Along the helices of this phage tail assembly chaperone from Pseudacidovorax, oily side chains sit among lysines, arginines and acids. A binder has to cover the hydrophobic surface without stranding the charges around it.

The target sequence: MAKFRLKAAPTFDAAVKIPLPGGEVGEIVFTFRHRTKAELDAFMARLQTLTDPEAILEMASGWDLEEPFTIENVVVLLDNHYAAPRQVVDVYVSQLFQAKEKNSASSPLH

The starting design, an 86-residue minibinder: QEEDESAFVNFMKKAIRKDPELRKMIKKLLRTIVNGDDVEEVLGELLEEAKDDDDFRYMFRYALYMGKRYPDDAEEFLDELEEEEQ

The two are predicted to dock like this:
Amino acid sequence: MAKFRLKAAPTFDAAVKIPLPGGEVGEIVFTFRHRTKAELDAFMARLQTLTDPEAILEMASGWDLEEPFTIENVVVLLDNHYAAPRQVVDVYVSQLFQAKEKNSASSPLH
Amino acid sequence: QEEDESAFVNFMKKAIRKDPELRKMIKKLLRTIVNGDDVEEVLGELLEEAKDDDDFRYMFRYALYMGKRYPDDAEEFLDELEEEEQ
Repeated sequence: MAKFRLKAAPTFDAAVKIPLPGGEVGEIVFTFRHRTKAELDAFMARLQTLTDPEAILEMASGWDLEEPFTIENVVVLLDNHYAAPRQVVDVYVSQLFQAKEKNSASSPLH
Repeated sequence: QEEDESAFVNFMKKAIRKDPELRKMIKKLLRTIVNGDDVEEVLGELLEEAKDDDDFRYMFRYALYMGKRYPDDAEEFLDELEEEEQ
């Protein structure tokens, strides 16, 4: 059972699917930074001025890859997977955008 | 039939289908970007019109980001929207 909290946790995890060469799809679970409604608006206003690695470092604080989450390794990701920044932004914005329309708790599953 | 689009683009398409004013605003912004016109004036007008509607504001800023970085994708999206109007 999820406990409702007035303040959201500072981070949340979400999977980002990234197309790979040869038609496969890879997946990275990012640890994303929570932003309030006002903070998200301010971030979106700045987004157009950020480079892709900068944007990812402002959206996330970690990932589930073996490599440490650093700007150098983010650059390596983007050099090898040019669709990644679009997918990361899309997941991040979608998760935060949907979260502002909170729903009642659903049944726990097992 | 299946397109290689981001999940946020699909979200925007759903919102645009439900709101003809949002559709007009997004099309105007993307055309401005694709044509290489002065986007700052158009964006300012759209944000002023959107005022207290955060959904519109988020979509305008996302559209600006994607349109400037991926203009061919923006042009393709505009073509899809115009085809759906027929």

All structures and binding effects here are computed, with a model judging each interface, and none is measured. Mutations are always in the binder, and each mutant is compared with the working design, the best one so far.

## Mutant 1: F11->L and D54->E

The binder's F11, in helix 1, rests against the target's F97, while D54, in helix 4, forms a salt bridge with the target's K37. The mutant ranks worse. The model cannot place it reliably, so it is unclear whether the lost ring or the longer acid is responsible.

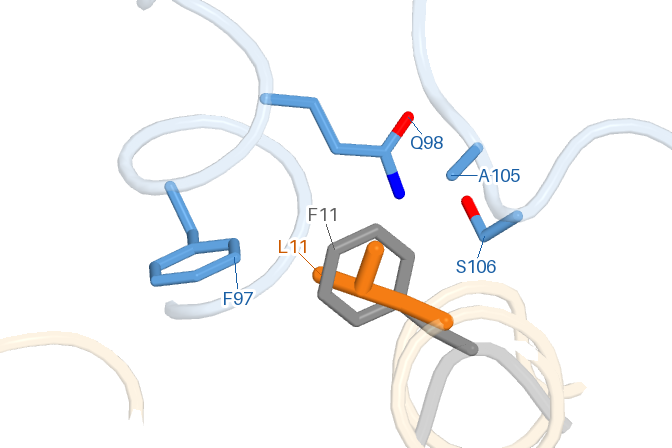
F11->L near the target's F97 and Q98, with the old side chain in gray, the new one in orange and target residues in blue. Here and below, any dashes link polar atoms that lie close in one sampled model; only those that persist from model to model count as bonds in the text.

## Mutant 2: Y65->F and D73->Q

Y65, in helix 4, lies against the target's L47 and V89 and hydrogen bonds to its D52. The binder's D73, in helix 5, pairs with the target's R86. This mutant underperforms in silico, again without a trustworthy pose. Removing a hydroxyl and a charge together may cost too much polar contact.

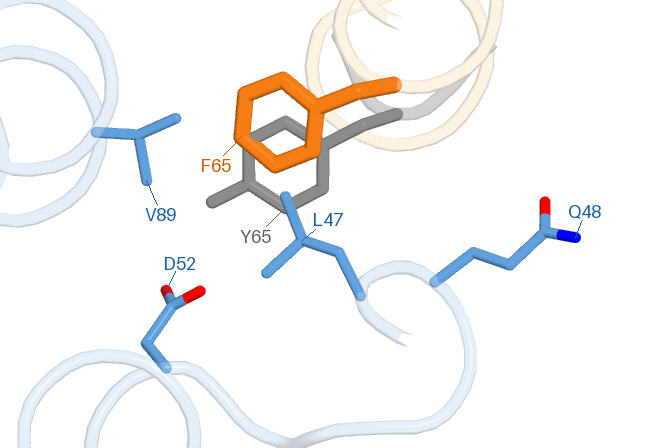
Y65->F with the target's L47, D52 and V89.

## Mutant 3: F8->K and D55->I

F8, in helix 1, touches the target's D90 and V93 and hydrogen bonds to D90 through its backbone. D55, in helix 4, meets the target's F97 and pairs with its K100, close to the like-charged E101. Predicted binding is essentially unchanged.

The binder shifts: K8 finds no lasting partner, I55 leans on the target's F97, and the backbones of binder residues F11 and M12 now bond to D90. The new arrangement may offset the losses.

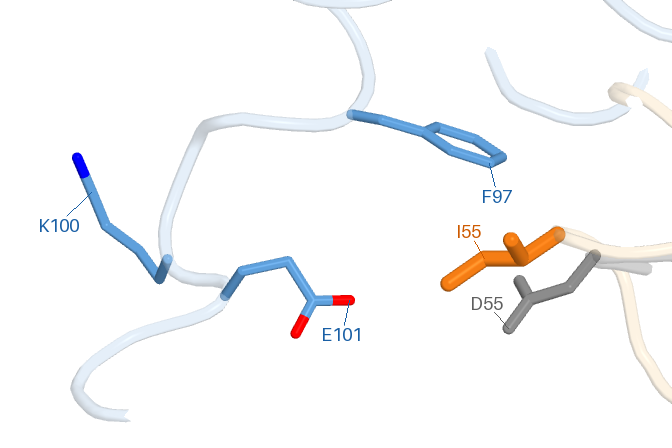
D55->I with the target's F97, K100 and E101.

## Mutant 4: F8->W and D55->V

The same binder residues change again, F8 from its place on the target's D90 and V93, and D55 from beside its F97 and K100. The result is a poorer predicted binder. Its pose is too uncertain to separate the effect of the bulkier ring from that of the missing charge.

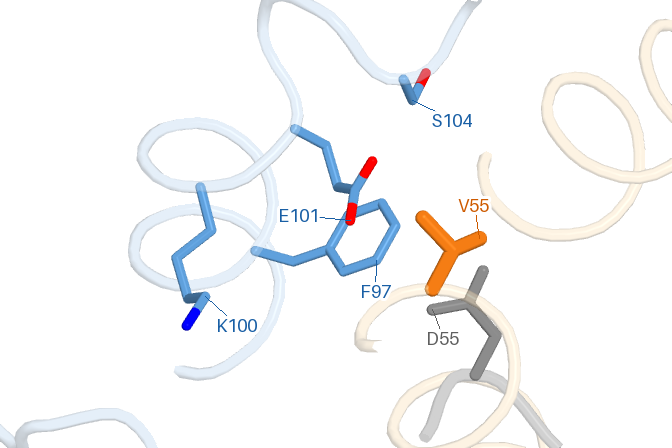
D55->V near the target's F97, K100 and E101.

## Mutant 5: S6->H

S6 sits in the binder's opening loop, against the target's D90. With histidine there, the design ranks about the same. H6 also reaches the target's R86 and hydrogen bonds to its Q87, but the binder's Y58 loses a bond to the target's K37 backbone. The extra reach brings no apparent advantage, and the starting design stays in place.

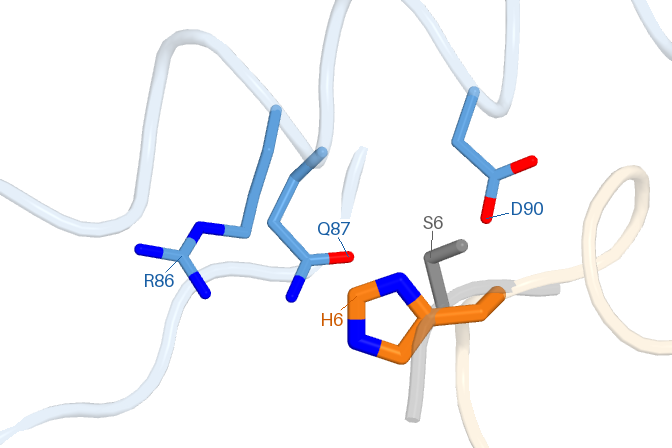
S6->H with the target's R86, Q87 and D90.

## Mutant 6: E3->L and R61->Y

E3, in the opening loop, has no regular partner, and R61, in helix 4, lies across the target's M44 and A45. The mutant ranks better and becomes the working design.

L3 settles on the target's P19, V25 and Q87, extending the interface onto its strands. Y61 covers the same residues as the arginine did, with a broad, uncharged ring. Both changes plausibly suit these largely nonpolar spots, though the credit cannot be divided.

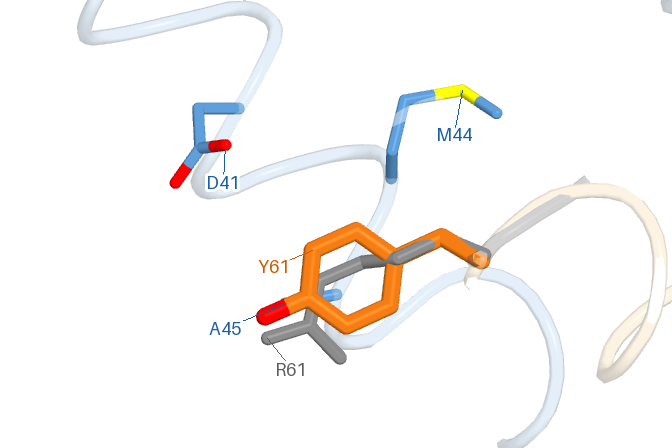
R61->Y with the target's D41, M44 and A45.

## Mutant 7: Y61->I and Y70->W

Y61 covers the target's M44 and A45, and the binder's Y70, in the loop after helix 4, touches the target's R86. Together the mutations are predicted to weaken binding.

W70 stays on R86, but the pose moves. I61 now meets the target's L40, M44 and V93, and the binder's L3 loses the target's Q87. A short, branched side chain may be a poor substitute for the flat ring, although the tryptophan could also be responsible.

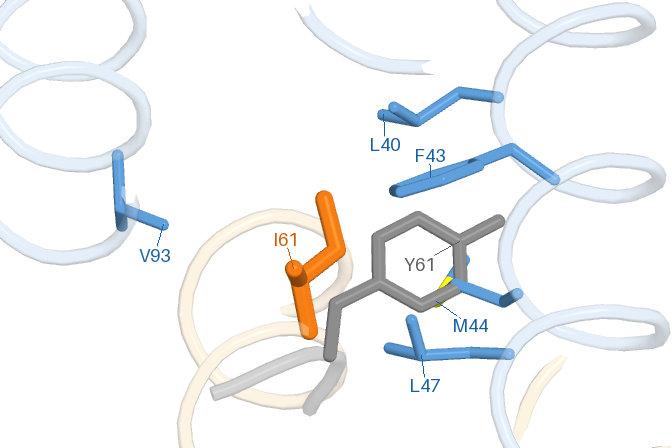
Y61->I with the target's L40, M44 and V93, the old binder laid onto the new pose.

## Mutant 8: Y58->M

Y58, in helix 4, touches the target's L40, D41 and F97 and hydrogen bonds to its K37 backbone. Methionine is predicted to stabilize the complex, and it is carried forward.

M58 gives up that bond and nestles among the target's L40, M44 and F97, while the binder's Y62 also reaches M44. A flexible, nonpolar chain probably fits this hydrophobic patch better than a rigid ring, enough to outweigh the lost bond.

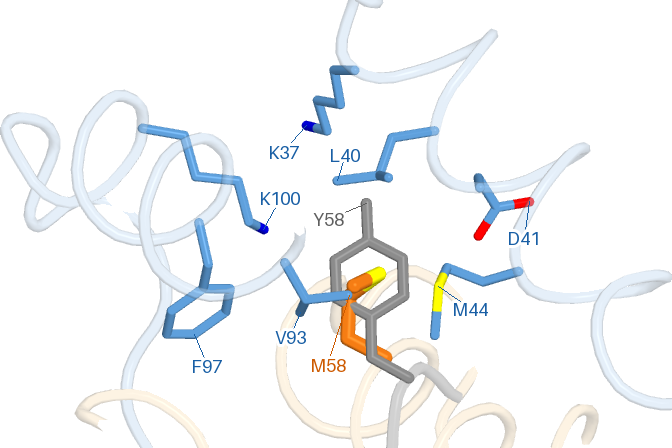
Y58->M with the target's K37, L40, M44 and F97.

## Mutant 9: D55->Y

D55 still touches the target's F97 and pairs with its K100, with E101 nearby. Tyrosine makes the design a poorer predicted binder. Y55 keeps the F97 contact but has no salt bridge, and the binder's Y62 loses a hydrogen bond to the target's R86. The attraction to K100 seems to be worth more here than relief from the neighboring acid.

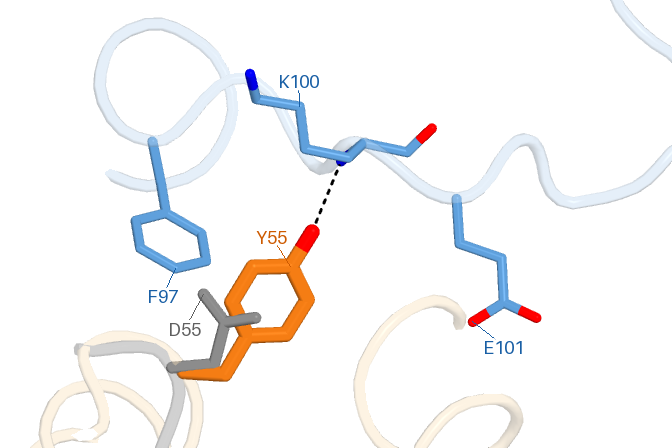
D55->Y with the target's F97, K100 and E101.

## Mutant 10: V9->T and Y61->H

V9, in helix 1, only grazes the target's D90, while Y61 lies on its M44 and A45. This mutant ranks far worse.

T9 gains a hydrogen bond to D90 and H61 keeps the tyrosine's partners, but the binder shifts and its F8 comes off the target's V93. The smaller, more polar histidine may cover M44 poorly, though the threonine could contribute to the drop.

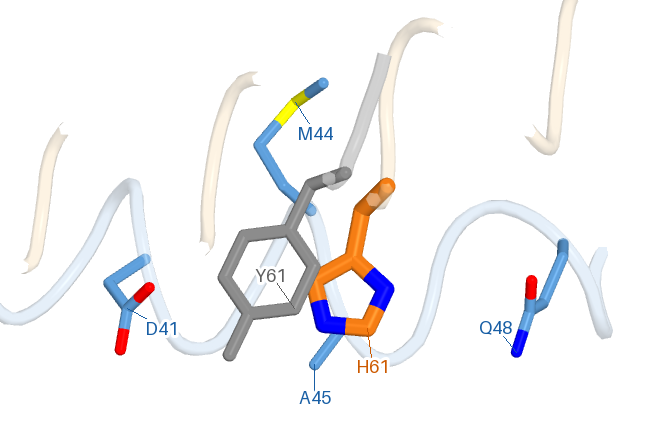
Y61->H with the target's M44 and A45.

## Mutant 11: A7->E and V9->I

In helix 1, A7 touches the target's Q98 and V9 skims its D90. The change makes no appreciable difference in silico, and neither mutation is kept. E7 just brushes the target's S94, and I9 its R86, so both positions look peripheral.

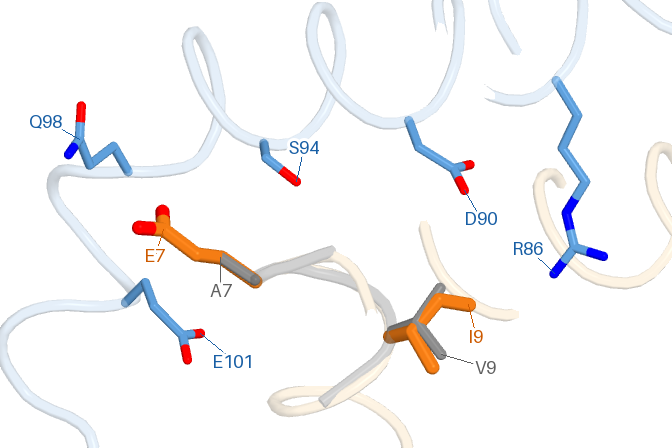
A7->E and V9->I near the target's R86, D90, S94 and Q98.

## Mutant 12: K18->E and D73->E

K18, in helix 1, has only a glancing contact with the target's L109. The binder's D73 rests against the target's R86 in a salt bridge. The mutant outperforms the working design in silico and replaces it.

E18 has no consistent partner, E73 keeps the bridge, and the binder's S6 gains a hydrogen bond to the target's S94, while a few other contacts lapse. The longer acid might reach R86 more comfortably, but the contacts do not clearly explain the gain.

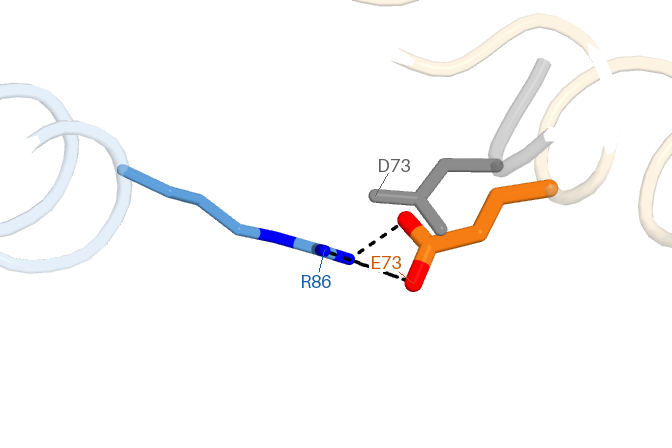
D73->E with the target's R86.

## Mutant 13: F8->I and Y61->H

F8 now lies on the target's V93, S94 and F97, with a backbone hydrogen bond to S94, and Y61 covers the target's M44 and A45. The pair is predicted to destabilize the complex severely.

I8 keeps the backbone bond but no longer reaches F97, and H61 retains the old partners. Both mutants with H61 fall steeply, which casts suspicion on the histidine, although it never appears alone.

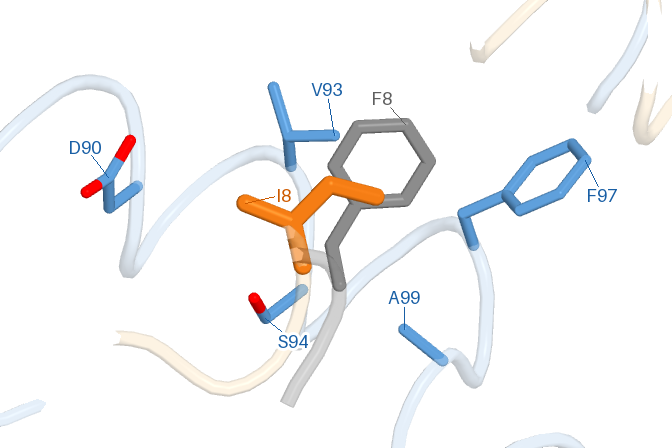
F8->I with the target's D90, V93, S94 and F97.

## Mutant 14: D55->W

By now, D55 meets the target only through its salt bridge to K100. With tryptophan, the design ranks worse. W55 lands on the target's F97 and the pose shifts, pulling the binder's L3 off the target's P19 and breaking the F8 backbone bond to its S94. As with tyrosine, a ring seems a poor trade for this charge pair.

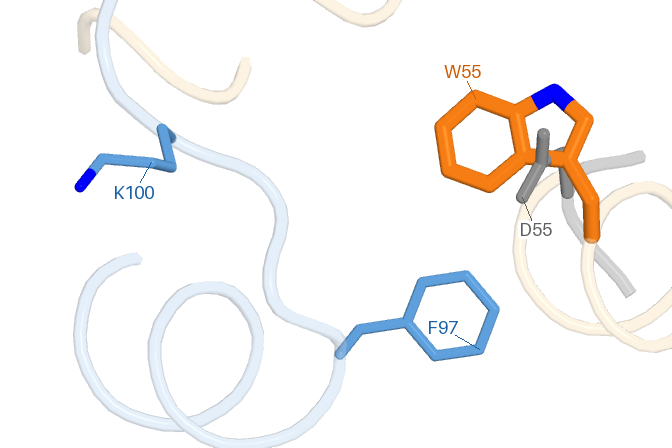
D55->W with the target's F97 and K100.

## Mutant 15: L3->V and M66->Q

L3 touches the target's K17, P19, V25 and Q87, while the binder's M66, in helix 4, hardly reaches the target's R86. Predicted binding holds level, and the working design stands. V3 loses Q87 but keeps the strand contacts, and Q66 rests on R86. A smaller aliphatic residue appears sufficient at position 3, at least in this pairing.

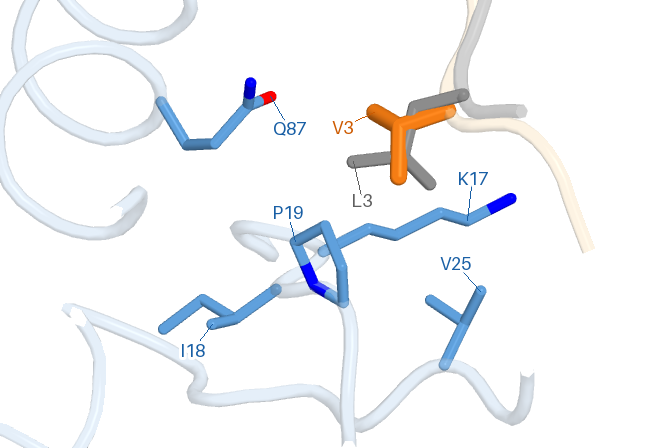
L3->V with the target's K17, P19, V25 and Q87.

## Mutant 16: L30->I and Y62->F

L30, in helix 2, makes no lasting contact with the target. Y62, in helix 4, touches the target's D90 and hydrogen bonds to it. The mutant is a much poorer predicted binder.

I30 remains off the interface, and F62 meets the target's M44, V89 and D90 without the bond. Covering a carboxylate while removing its hydroxyl partner is the likely cost, though I30 could also disturb the binder's own fold.

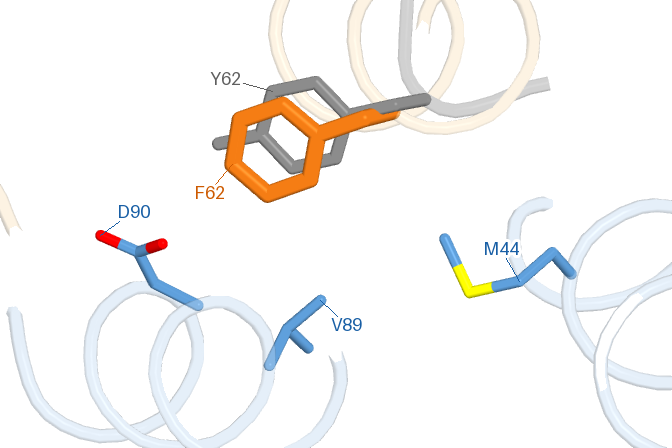
Y62->F with the target's M44, V89 and D90.

## Mutant 17: L3->Y and Y61->K

L3 sits on the target's K17, P19, V25 and Q87, and Y61 on its M44 and A45. These mutations are predicted to weaken binding greatly.

Y3 holds only P19 and Q87. K61 stays on M44 and A45 and adds a salt bridge to the target's D41, which does not rescue the design. Poorer hydrophobic packing at either position could explain the loss.

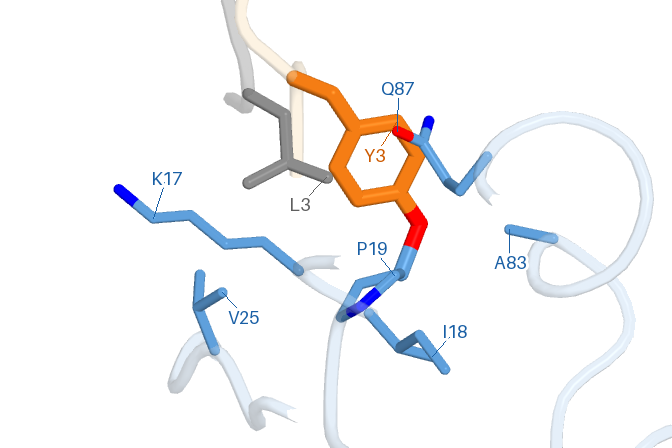
L3->Y with the target's K17, P19, V25 and Q87.

## Mutant 18: L3->Y and F8->Y

L3, with its contacts on the target's strands and Q87, changes alongside F8, which lies on the target's V93, S94 and F97. The mutant underperforms badly in silico.

Y3 hydrogen bonds to Q87 but leaves the strands altogether, whereas Y8 keeps the phenylalanine's contacts. Both mutants with Y3 lose strand contacts, suggesting that the ring fits poorly there, though the added hydroxyl on Y8 may also carry a cost.

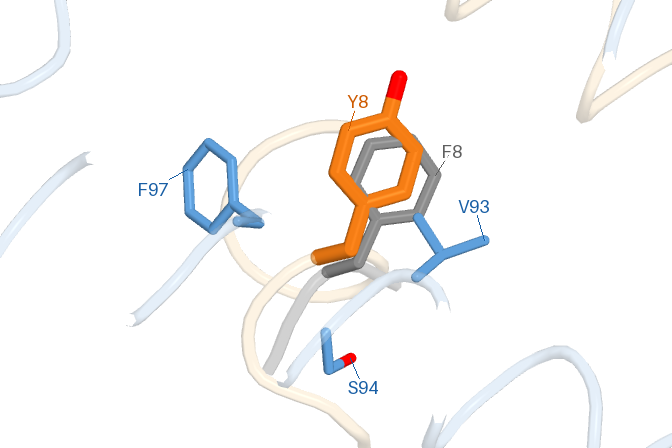
F8->Y with the target's V93, S94 and F97.

## What this target wants

The best design overall is mutant 12, carrying E3->L, K18->E, Y58->M, R61->Y and D73->E. It ranks far better than the start, and its interface is predicted with confidence.

Its sequence: QELDESAFVNFMKKAIREDPELRKMIKKLLRTIVNGDDVEEVLGELLEEAKDDDDFRMMFYYALYMGKRYPDEAEEFLDELEEEEQ

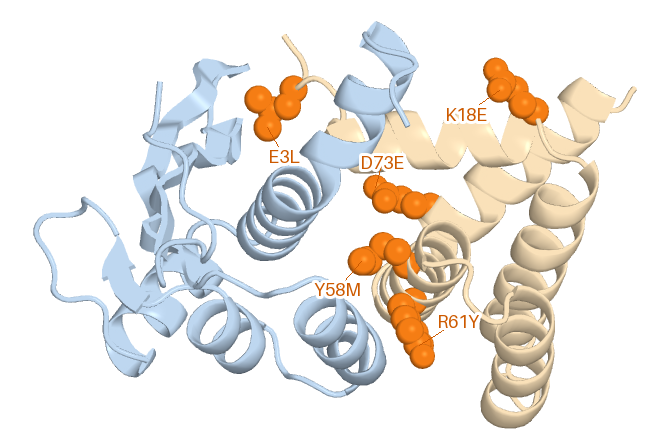
The final complex, with the target in pale blue, the binder in pale orange and the side chains that differ from the start as orange spheres.

The predictions favor a hydrophobic center built on the binder's helix 4: flexible M58 against the target's L40 and M44, the ring of Y61 over its M44 and A45, and Y65 on its L47 and V89. Only the methionine's benefit is shown in isolation. The binder's F8 and F11 cover the target's F97, and a modest aliphatic residue at binder position 3, leucine or valine, reaches the target's P19 and V25.

Around that center, the favored design answers the target's charges. Binder acids D54, D55 and E73 face the target's K37, K100 and R86, while binder arginines R57 and R69 face its D41 and D52. The hydroxyl of the binder's Y62 bonds to the target's D90 and looks worth keeping.

The clearest thing to avoid is an aromatic ring in place of the binder's D55. On the evidence of paired mutations, the predictions also disfavor tyrosine at position 3, phenylalanine at 62, and histidine, lysine or isoleucine at 61. An extra hydrogen bond or salt bridge is not expected to help if it comes at the price of good hydrophobic packing.